# Minibinder design review: DUF4390 domain-containing protein

The target was a DUF4390 domain-containing protein from Gammaproteobacteria.

Target sequence: MGFIMPSCLKHKRLGIITLLFSLSSQQVCSAEFAASIPHVNITLQGSNHELNADIVYRLSPIAKEALENGIPLNWSVHIKIQQAGIFYDTTITESILSYQMQNHALLNLYSVEQAEPSSKNMFSSLTAALNYMSTLRNFHLIDQRLLQSGIKYLVAIRIQFNRETLPTPLRPMSYFNPQWALSSPWTLWQLQN

Starting binder: MSINEQIKEFLKKKYEEYIEQIKIILELNGGSEDPELIEKLIKIMVKLLPKAYIKLLKMVKRS

Backbone model:
């Protein structure tokens, strides 16, 4: 078993790993600092499917220390629309929202910068900066007219912490220290067609 | 690239960030280039850069 066994409660990824002849571990190791997506609501506004989501980020002590020392922290929100198949799901679209959080020591502020739409917002507290990144409202998913009737569609959502953007001296440890396990698992939601 | 070179690259980025923050503070202070304010801000930056170096080293050692 790998040392990274998130979502410890038992394990949808287990099927893939088990084909590698590891003994199935019933170890339930919650990633203590993993992000999560507790609420998702998909609405139809006119012909547009829109996503509303709540996200929870959990910063470990090492991630907070890095941020306080001016190391940027980067997350991506991955949103896929998949056509459900008998044997496998096919991705139709993928959207990626990228956020960079940074502490500005001389200004005593936090920034959250995103690329699309391009924006940079300043906050007086870590809590306020995290709250800014914690909601998606009326996010365009797909025009209903592009969907085929009789086909089952899924929306897959994941929060990914981007270890590759850490300063180079920290990158190796970030793959082995569980305090850098800040991503979420994929979650699946049915798109009502 | 050695670990020392990696840390120097990080510190170069921190220096550039502090310079940008100083520019913002000067603009908020009416846009004037007050030499006394500039000197104070540079003195703070000079203290912060060695602290950033030490903190990064400690974080690297924690692996």
């Amino acid at each position: 078993m790998g040392f990274i066994m998130p979502s410890c409660l038992k394990h949808k990824r287990l099927g893939i790993i088990t084909l590698l002849f590891s003994l199935s571990s019933q170890q339930v190791c919650s990633a203590e600092f993993a992000a999560s997506i507790p609420h998702v609501n998909i609405t139809l506004q006119g012909s547009n499917h829109e996503l509303n989501a709540d996200i929870v980020y959990r910063l470990s002590p090492i991630a907070k220390e890095a941020l306080e020392n001016g190391i940027p922290l980067n997350w991506s929100v991955h949103i896929k629309i998949q056509q459900a198949g008998i044997f496998y799901d096919t991705t139709i679209t993928e959207s990626i929202l990228s956020y960079q959080m940074q502490n500005h020591a001389l200004l005593n502020l936090y920034s959250v910068e995103q690329a699309e739409p391009s924006s940079k917002n300043m906050f007086s507290s870590l809590t306020a900066a995290l709250n800014y990144m914690s909601t998606l409202r009326n996010f365009h998913l797909i025009d209903q007219r592009l969907l085929q009737s009789g086909i089952k569609y899924l929306v897959a959502i994941r929060i990914q912490f981007n270890r590759e953007t850490l300063p180079t001296p920290l990158r190796p440890m970030s793959y082995f220290n569980p305090q850098w396990a800040l991503s979420s698992p994929w979650t699946l939601w049915q798109l009502q067609n | 690239m050695s670990i020392n070179e990696q840390i120097k690259e990080f510190l170069k980025k921190k220096y550039e960030e502090y310079i940008e923050q100083i520019k913002i503070i000067l603009e908020l202070n009416g846009g004037s280039e007050d030499p006394e304010l500039i000197e104070k801000l540079i003195k703070i930056m000079v203290k912060l850069l060695p602290k950033a170096y030490i903190k990064l080293l400690k974080m690297v050692k924690r692996s």

All structures and outcomes here were computed by prediction, and none was tested experimentally.

## 1. Q21→E

Q21, in the binder's first helix, lay against target H104, L106 and L107 and hydrogen-bonded to the backbone of A105, L106 and L107. The Q21→E variant was predicted to perform better than the starting design and became the parent. Glutamate kept all but the A105 bond, and binder V60 reached target L170. A carboxylate may suit this loop because it accepts hydrogen bonds well from backbone NH groups.

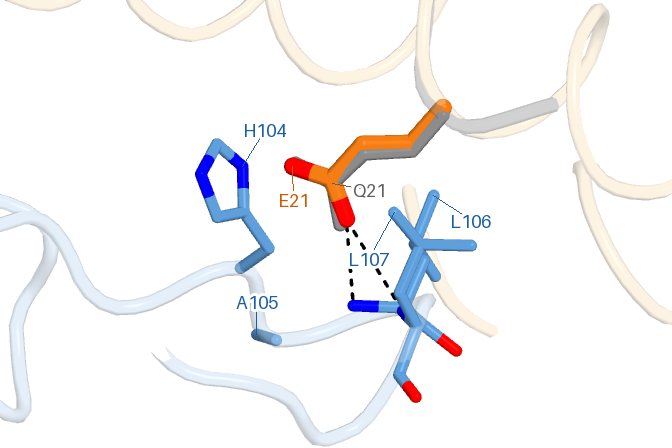
Q21→E beside target H104 to L107, with the old side chain gray, the new one orange and target residues blue. The close-ups each come from a single predicted structure, whose polar contacts are dashed; the text counts only contacts that most of the models share.

## 2. F10→L and L56→N

Binder F10, in the first helix, touched target I71 and P167, while L56, in the second, touched L170. Compared with the parent, this variant showed a large loss of predicted affinity and was dropped. It could not be placed reliably on the target. A smaller side chain and a polar one could each have weakened the nonpolar packing.

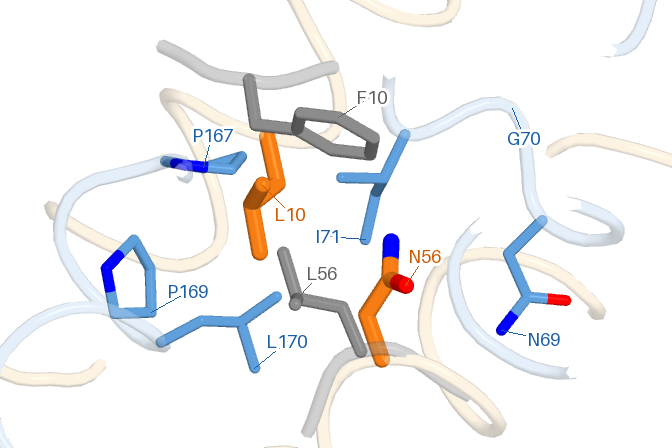
F10→L and L56→N with target I71, P167 and L170.

## 3. L56→I

Binder L56, the contact with target L170, was next replaced alone. On this prediction, L56→I would make binding stronger, and it was carried forward. Isoleucine rested on target I71 instead. Binder I7 and F10 picked up target P169 and P72, and E21 bonded to H104, though I24 left L107. The branched side chain probably seated the helices better while keeping the site hydrophobic.

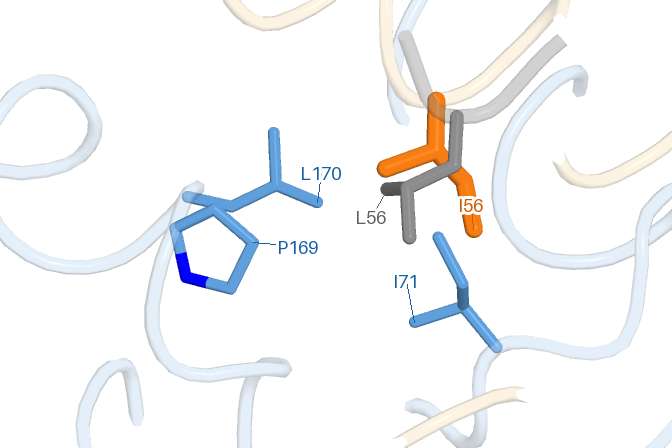
L56→I with target I71, P169 and L170.

## 4. M59→I and V60→A

Late in the binder's second helix, M59 contacted target I62, E65, A66 and L170, and V60 contacted P169 and L170. The modelled effect on binding was detrimental, so the parent stayed. I59 kept methionine's partners, but A60 no longer reached L170, and binder Q6 and F10 lost target P169 and P72. Alanine may have been too short, although the replacements were not separated.

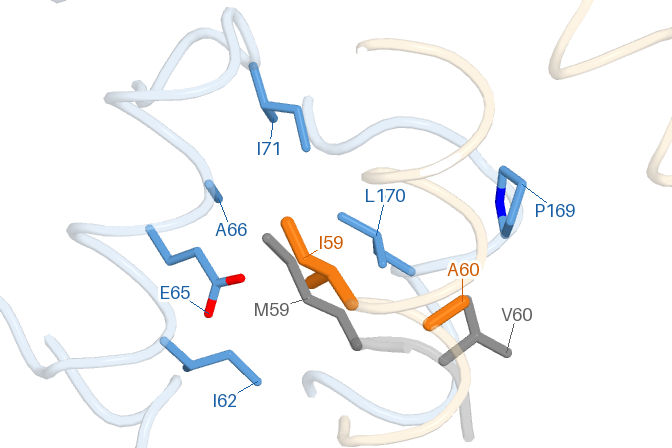
M59→I and V60→A with target I62, E65, A66, P169 and L170.

## 5. L57→K and M59→I

The same replacement of binder M59, over target I62, E65, A66 and L170, was paired with one at L57, a second-helix residue without a consistent target contact. This variant was predicted to outperform the parent, and both replacements were kept. K57 stayed off the target and I59 held the same partners, while binder F10, Y18 and I24 gained target G70, A105 and L107, respectively. Neither replacement could be credited alone, but the result cast suspicion on V60→A in the previous variant.

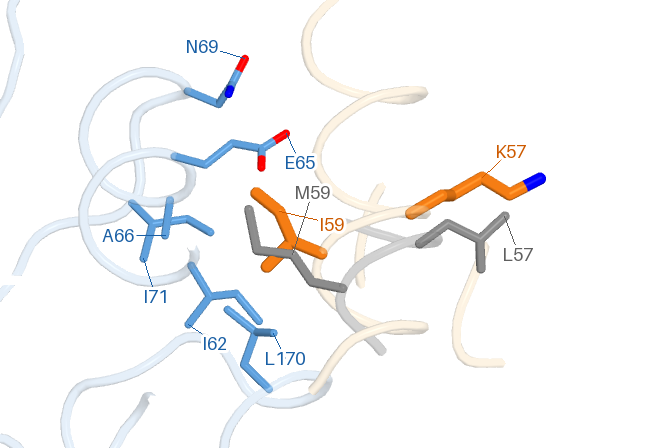
M59→I and L57→K with target I62, E65, A66 and L170.

## 6. Y18→F and L41→F

Binder Y18, in the first helix, lay on target A105 and L106, and L41, in the second, only grazed L106. The binder carrying both phenylalanines lost much of its predicted affinity and was set aside. No dependable binding pose emerged. The missing hydroxyl or the added bulk at position 41 could have disturbed the surface that received L106.

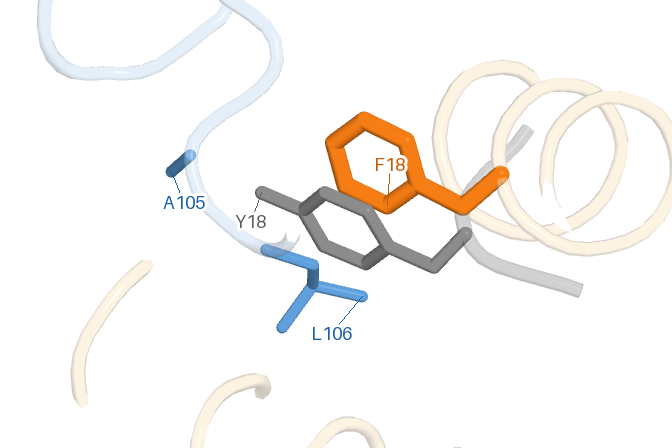
Y18→F with target A105 and L106.

## 7. S63→E

S63, the binder's last residue, hydrogen-bonded to target W180 and made a backbone hydrogen bond with N177. As modelled, S63→E would weaken binding, and serine was retained. Glutamate found no stable partner, and neighboring binder R62 lost target I62, N177 and its salt bridge to E65. The longer, charged side chain apparently unseated the end of the helix.

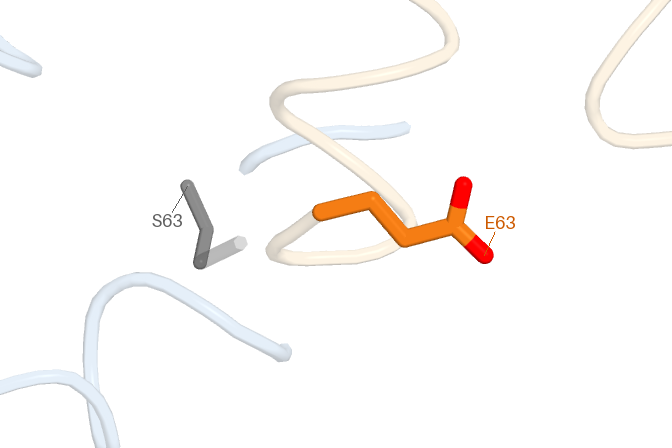
S63→E, with the old binder laid onto the new pose and no target residue close enough to draw.

## 8. K14→M

K14, in the binder's first helix, rested on target G70 and hydrogen-bonded to its backbone. The predicted effect of K14→M was about neutral, and the parent was unchanged. Methionine only brushed target N69 and G70, and binder I56 lost I71. The lysine's hydrogen bond therefore seemed dispensable.

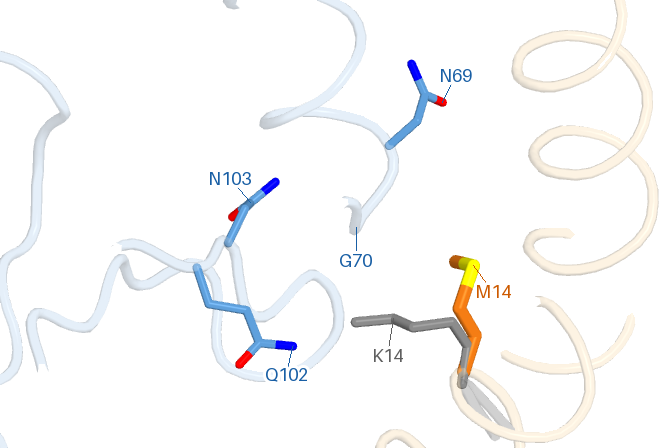
K14→M with target N69, G70, Q102 and N103.

## 9. I7→F and I24→L

Near opposite ends of the binder's first helix, I7 touched target P169 and I24 touched L107. The variant performed far worse than the parent in the prediction and was discarded. Both new residues kept those partners, but binder F10 lost target G70 and P72, and Y18 lost A105. The bulkier F7 may have shifted the helix, though I24→L could also have contributed.

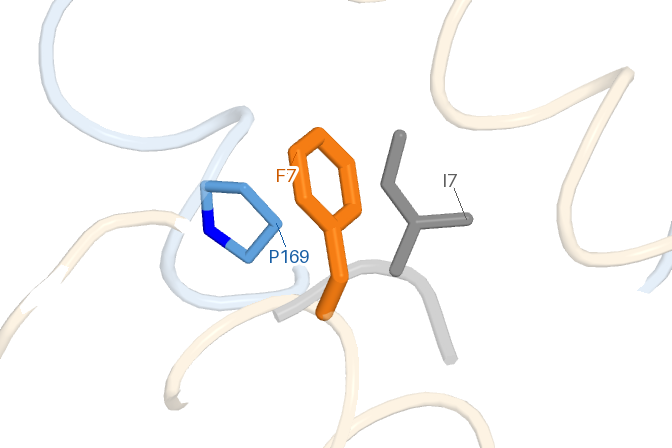
I7→F with target P169.

## 10. E21→L and S63→K

Binder E21 lay against target H104, L106 and L107, bonding to the backbone of the two leucines, while S63 bonded to N177 and W180. Predicted affinity fell steeply relative to the parent, which was retained. The model found no convincing complex. Leucine could not supply the side-chain hydrogen bonds, and lysine put another long, charged residue at position 63, so either could have been responsible.

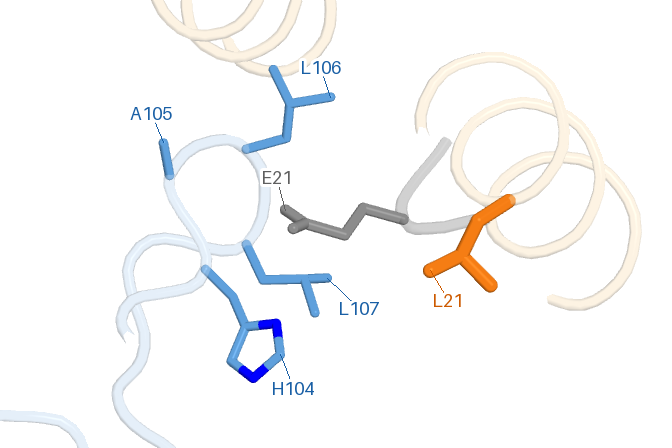
E21→L with target H104 to L107, the variant laid onto the parent's pose.

## 11. I59→W

Binder I59 sat against target I62, E65, A66 and L170. On this prediction, I59→W would leave binding about the same, and isoleucine stayed. Tryptophan added target I71 and binder I56 reached L170, but binder F10, Y18 and L48 lost G70, A105 and L106, respectively. The site seemed roomy enough for a large ring, with local gains perhaps offset by losses elsewhere.

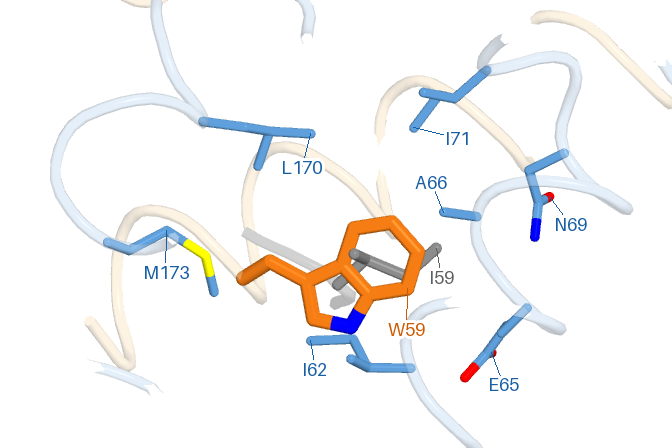
I59→W with target I62, E65, A66, I71 and L170.

## 12. E21→Y and R62→E

Binder E21 held the backbone of target L106 and L107. R62, ending the second helix, touched target I62, formed a salt bridge with E65 and made a backbone bond with N177. The computed effect on binding was strongly detrimental, and neither replacement was kept. The pose became uncertain. Tyrosine probably could not mimic the carboxylate, and the charge reversal may have repelled target E65, but their shares were unresolved.

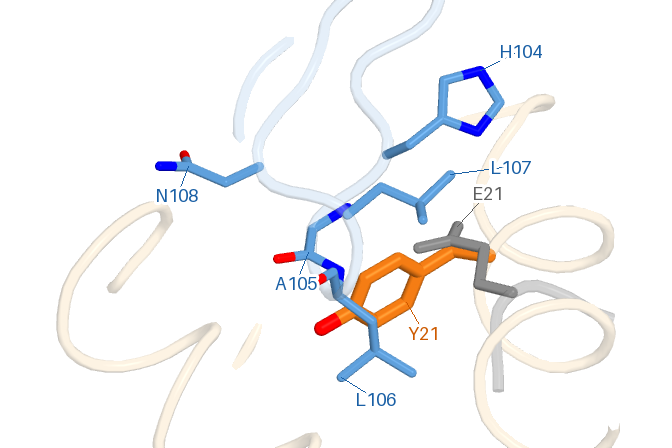
E21→Y with target H104 to N108, the variant laid onto the parent's pose.

## 13. L48→Y

L48, midway along the binder's second helix, contacted target L106. The L48→Y variant was predicted to fare much worse than the parent and was dropped. Tyrosine made only glancing contact with target E68, N69 and G70, while binder Y18, I56 and R62 lost A105, I71 and I62, respectively. Such scattered losses suggested that the ring fitted poorly and shifted the binder.

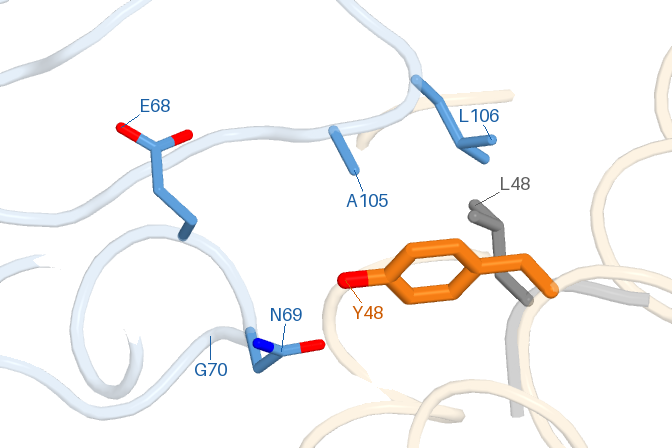
L48→Y with target E68, N69, G70, A105 and L106.

## 14. F10→Y and I22→E

In the binder's first helix, F10 covered target G70, I71, P72 and P167, and I22 touched L106. Against the parent, this binder showed a large drop in expected affinity and was not carried forward. Its position on the target was poorly defined. Both replacements brought polar groups to nonpolar contacts, and either may have been costly to bury.

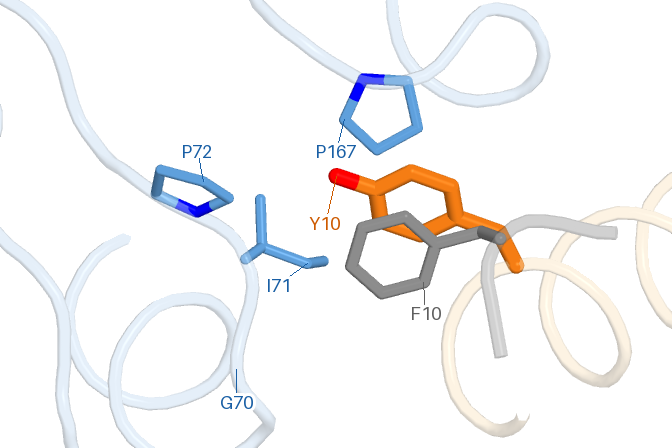
F10→Y with target G70, I71, P72 and P167.

## 15. L48→G and R62→H

Binder L48 touched target L106, and R62 engaged target I62, E65 and N177. The prediction was that this pair would make binding much weaker, so the parent stood. Glycine had no lasting contact, histidine kept only the backbone bond with N177, and binder E21 lost its bond to target L107. Plausible causes were the missing salt bridge and a helix loosened by glycine.

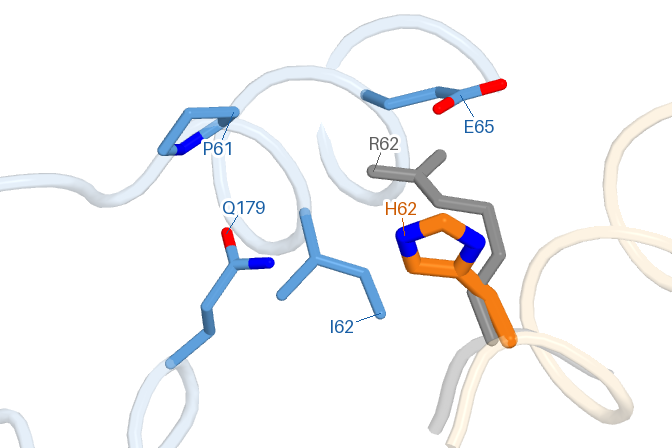
R62→H with target P61, I62, E65 and Q179.

## 16. F10→V and K14→E

Binder F10 spanned target G70, I71, P72 and P167, with K14 bonded to the G70 backbone one turn away. The predicted effect on binding was severely detrimental, and the variant was discarded. No trustworthy pose was obtained. Since K14→M had been tolerated, losing the lysine was an unlikely explanation by itself. The smaller valine or the new negative charge seemed more probable.

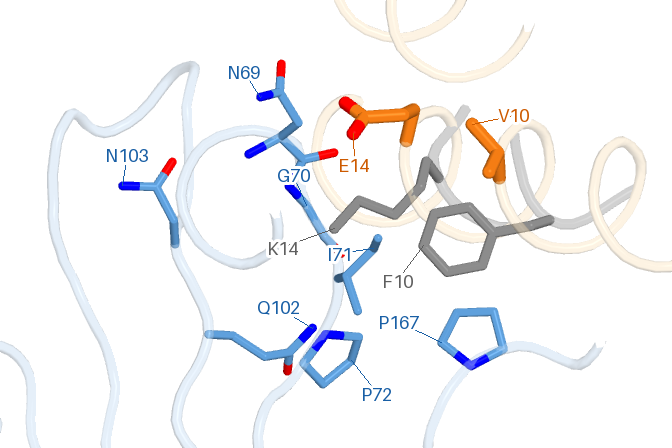
F10→V and K14→E with target G70, I71, P72 and P167, the variant laid onto the parent's pose.

## 17. Q6→N

Q6, early in the binder's first helix, lay across target T168 and P169. The Q6→N variant was modelled as far worse than the parent, and glutamine stayed. Asparagine reached only P169. Its shorter reach and lower helix propensity may both have mattered, as the contact change hardly explained so large an effect.

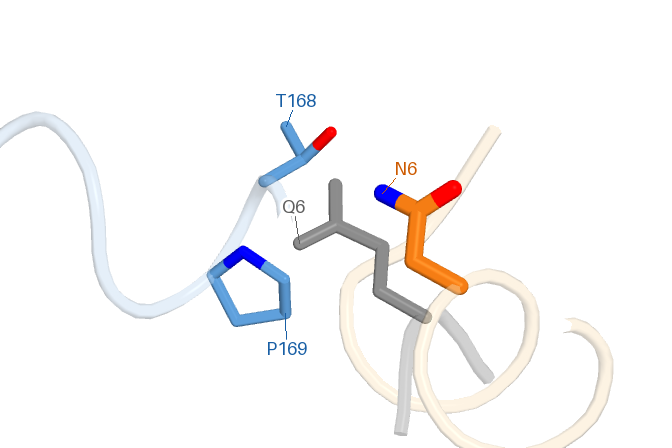
Q6→N with target T168 and P169.

## 18. A52→N and Y53→F

In the binder's second helix, A52 scarcely reached target N69, and Y53 had no persistent target contact. The binder carrying both replacements gained predicted affinity over the parent and was adopted. N52 hydrogen-bonded to target N69, while F53 stayed off the target. Binder I7, Y18 and L48 lost target P169, A105 and L106, respectively. The amide pairing was a plausible source of the gain, but an indirect effect of F53 could not be excluded.

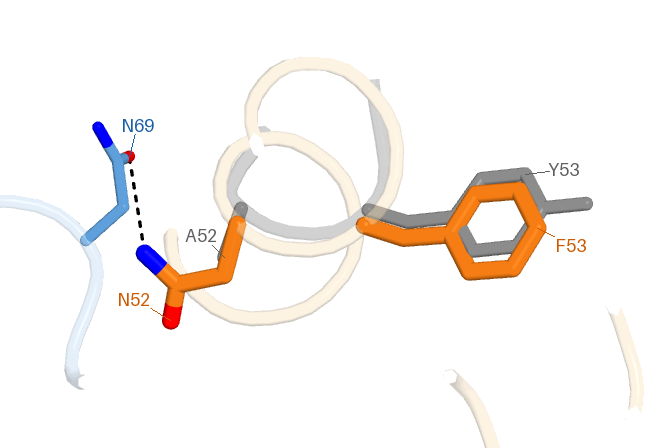
A52→N and Y53→F with target N69.

## The final design and what the target wants

The best design carried Q21→E, A52→N, Y53→F, L56→I, L57→K and M59→I. It was predicted to bind far better than the starting design, with a confidently modelled interface.

Final binder: MSINEQIKEFLKKKYEEYIEEIKIILELNGGSEDPELIEKLIKIMVKLLPKNFIKIKKIVKRS

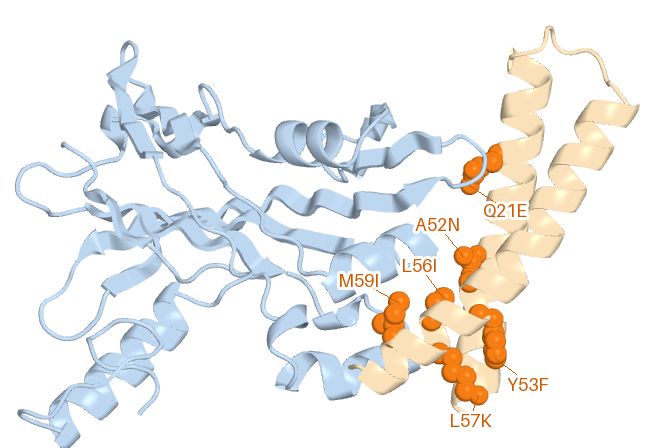
The final complex, with the target pale blue, the binder pale orange and side chains that differ from the start as orange spheres.

At the target's H104 to L107 loop, the predictions favored glutamate at binder position 21 to bond with the backbone. Binder Y18, I22, I24, I25 and I44 supplied hydrophobic cover for the loop's leucines.

Across target G70 to P72 and P167 to L170, they favored Q6, F10, I56 and V60 on the binder. Every variant replacing F10 scored far worse, although each carried a second replacement. Binder position 59 accepted hydrophobic side chains of varied size against target I62, A66 and L170, and position 14 tolerated methionine. At the polar edge, the favored design paired binder N52 with target N69, R62 with E65, and S63 with W180.

The clearest replacements to avoid were Q6→N, L48→Y and S63→E, each predicted to weaken binding on its own. Paired replacements also argued, less directly, against losing the carboxylate at binder position 21 or the arginine at 62, shrinking V60, adding bulk at 7 or 41, and putting polar groups at 22 or 56.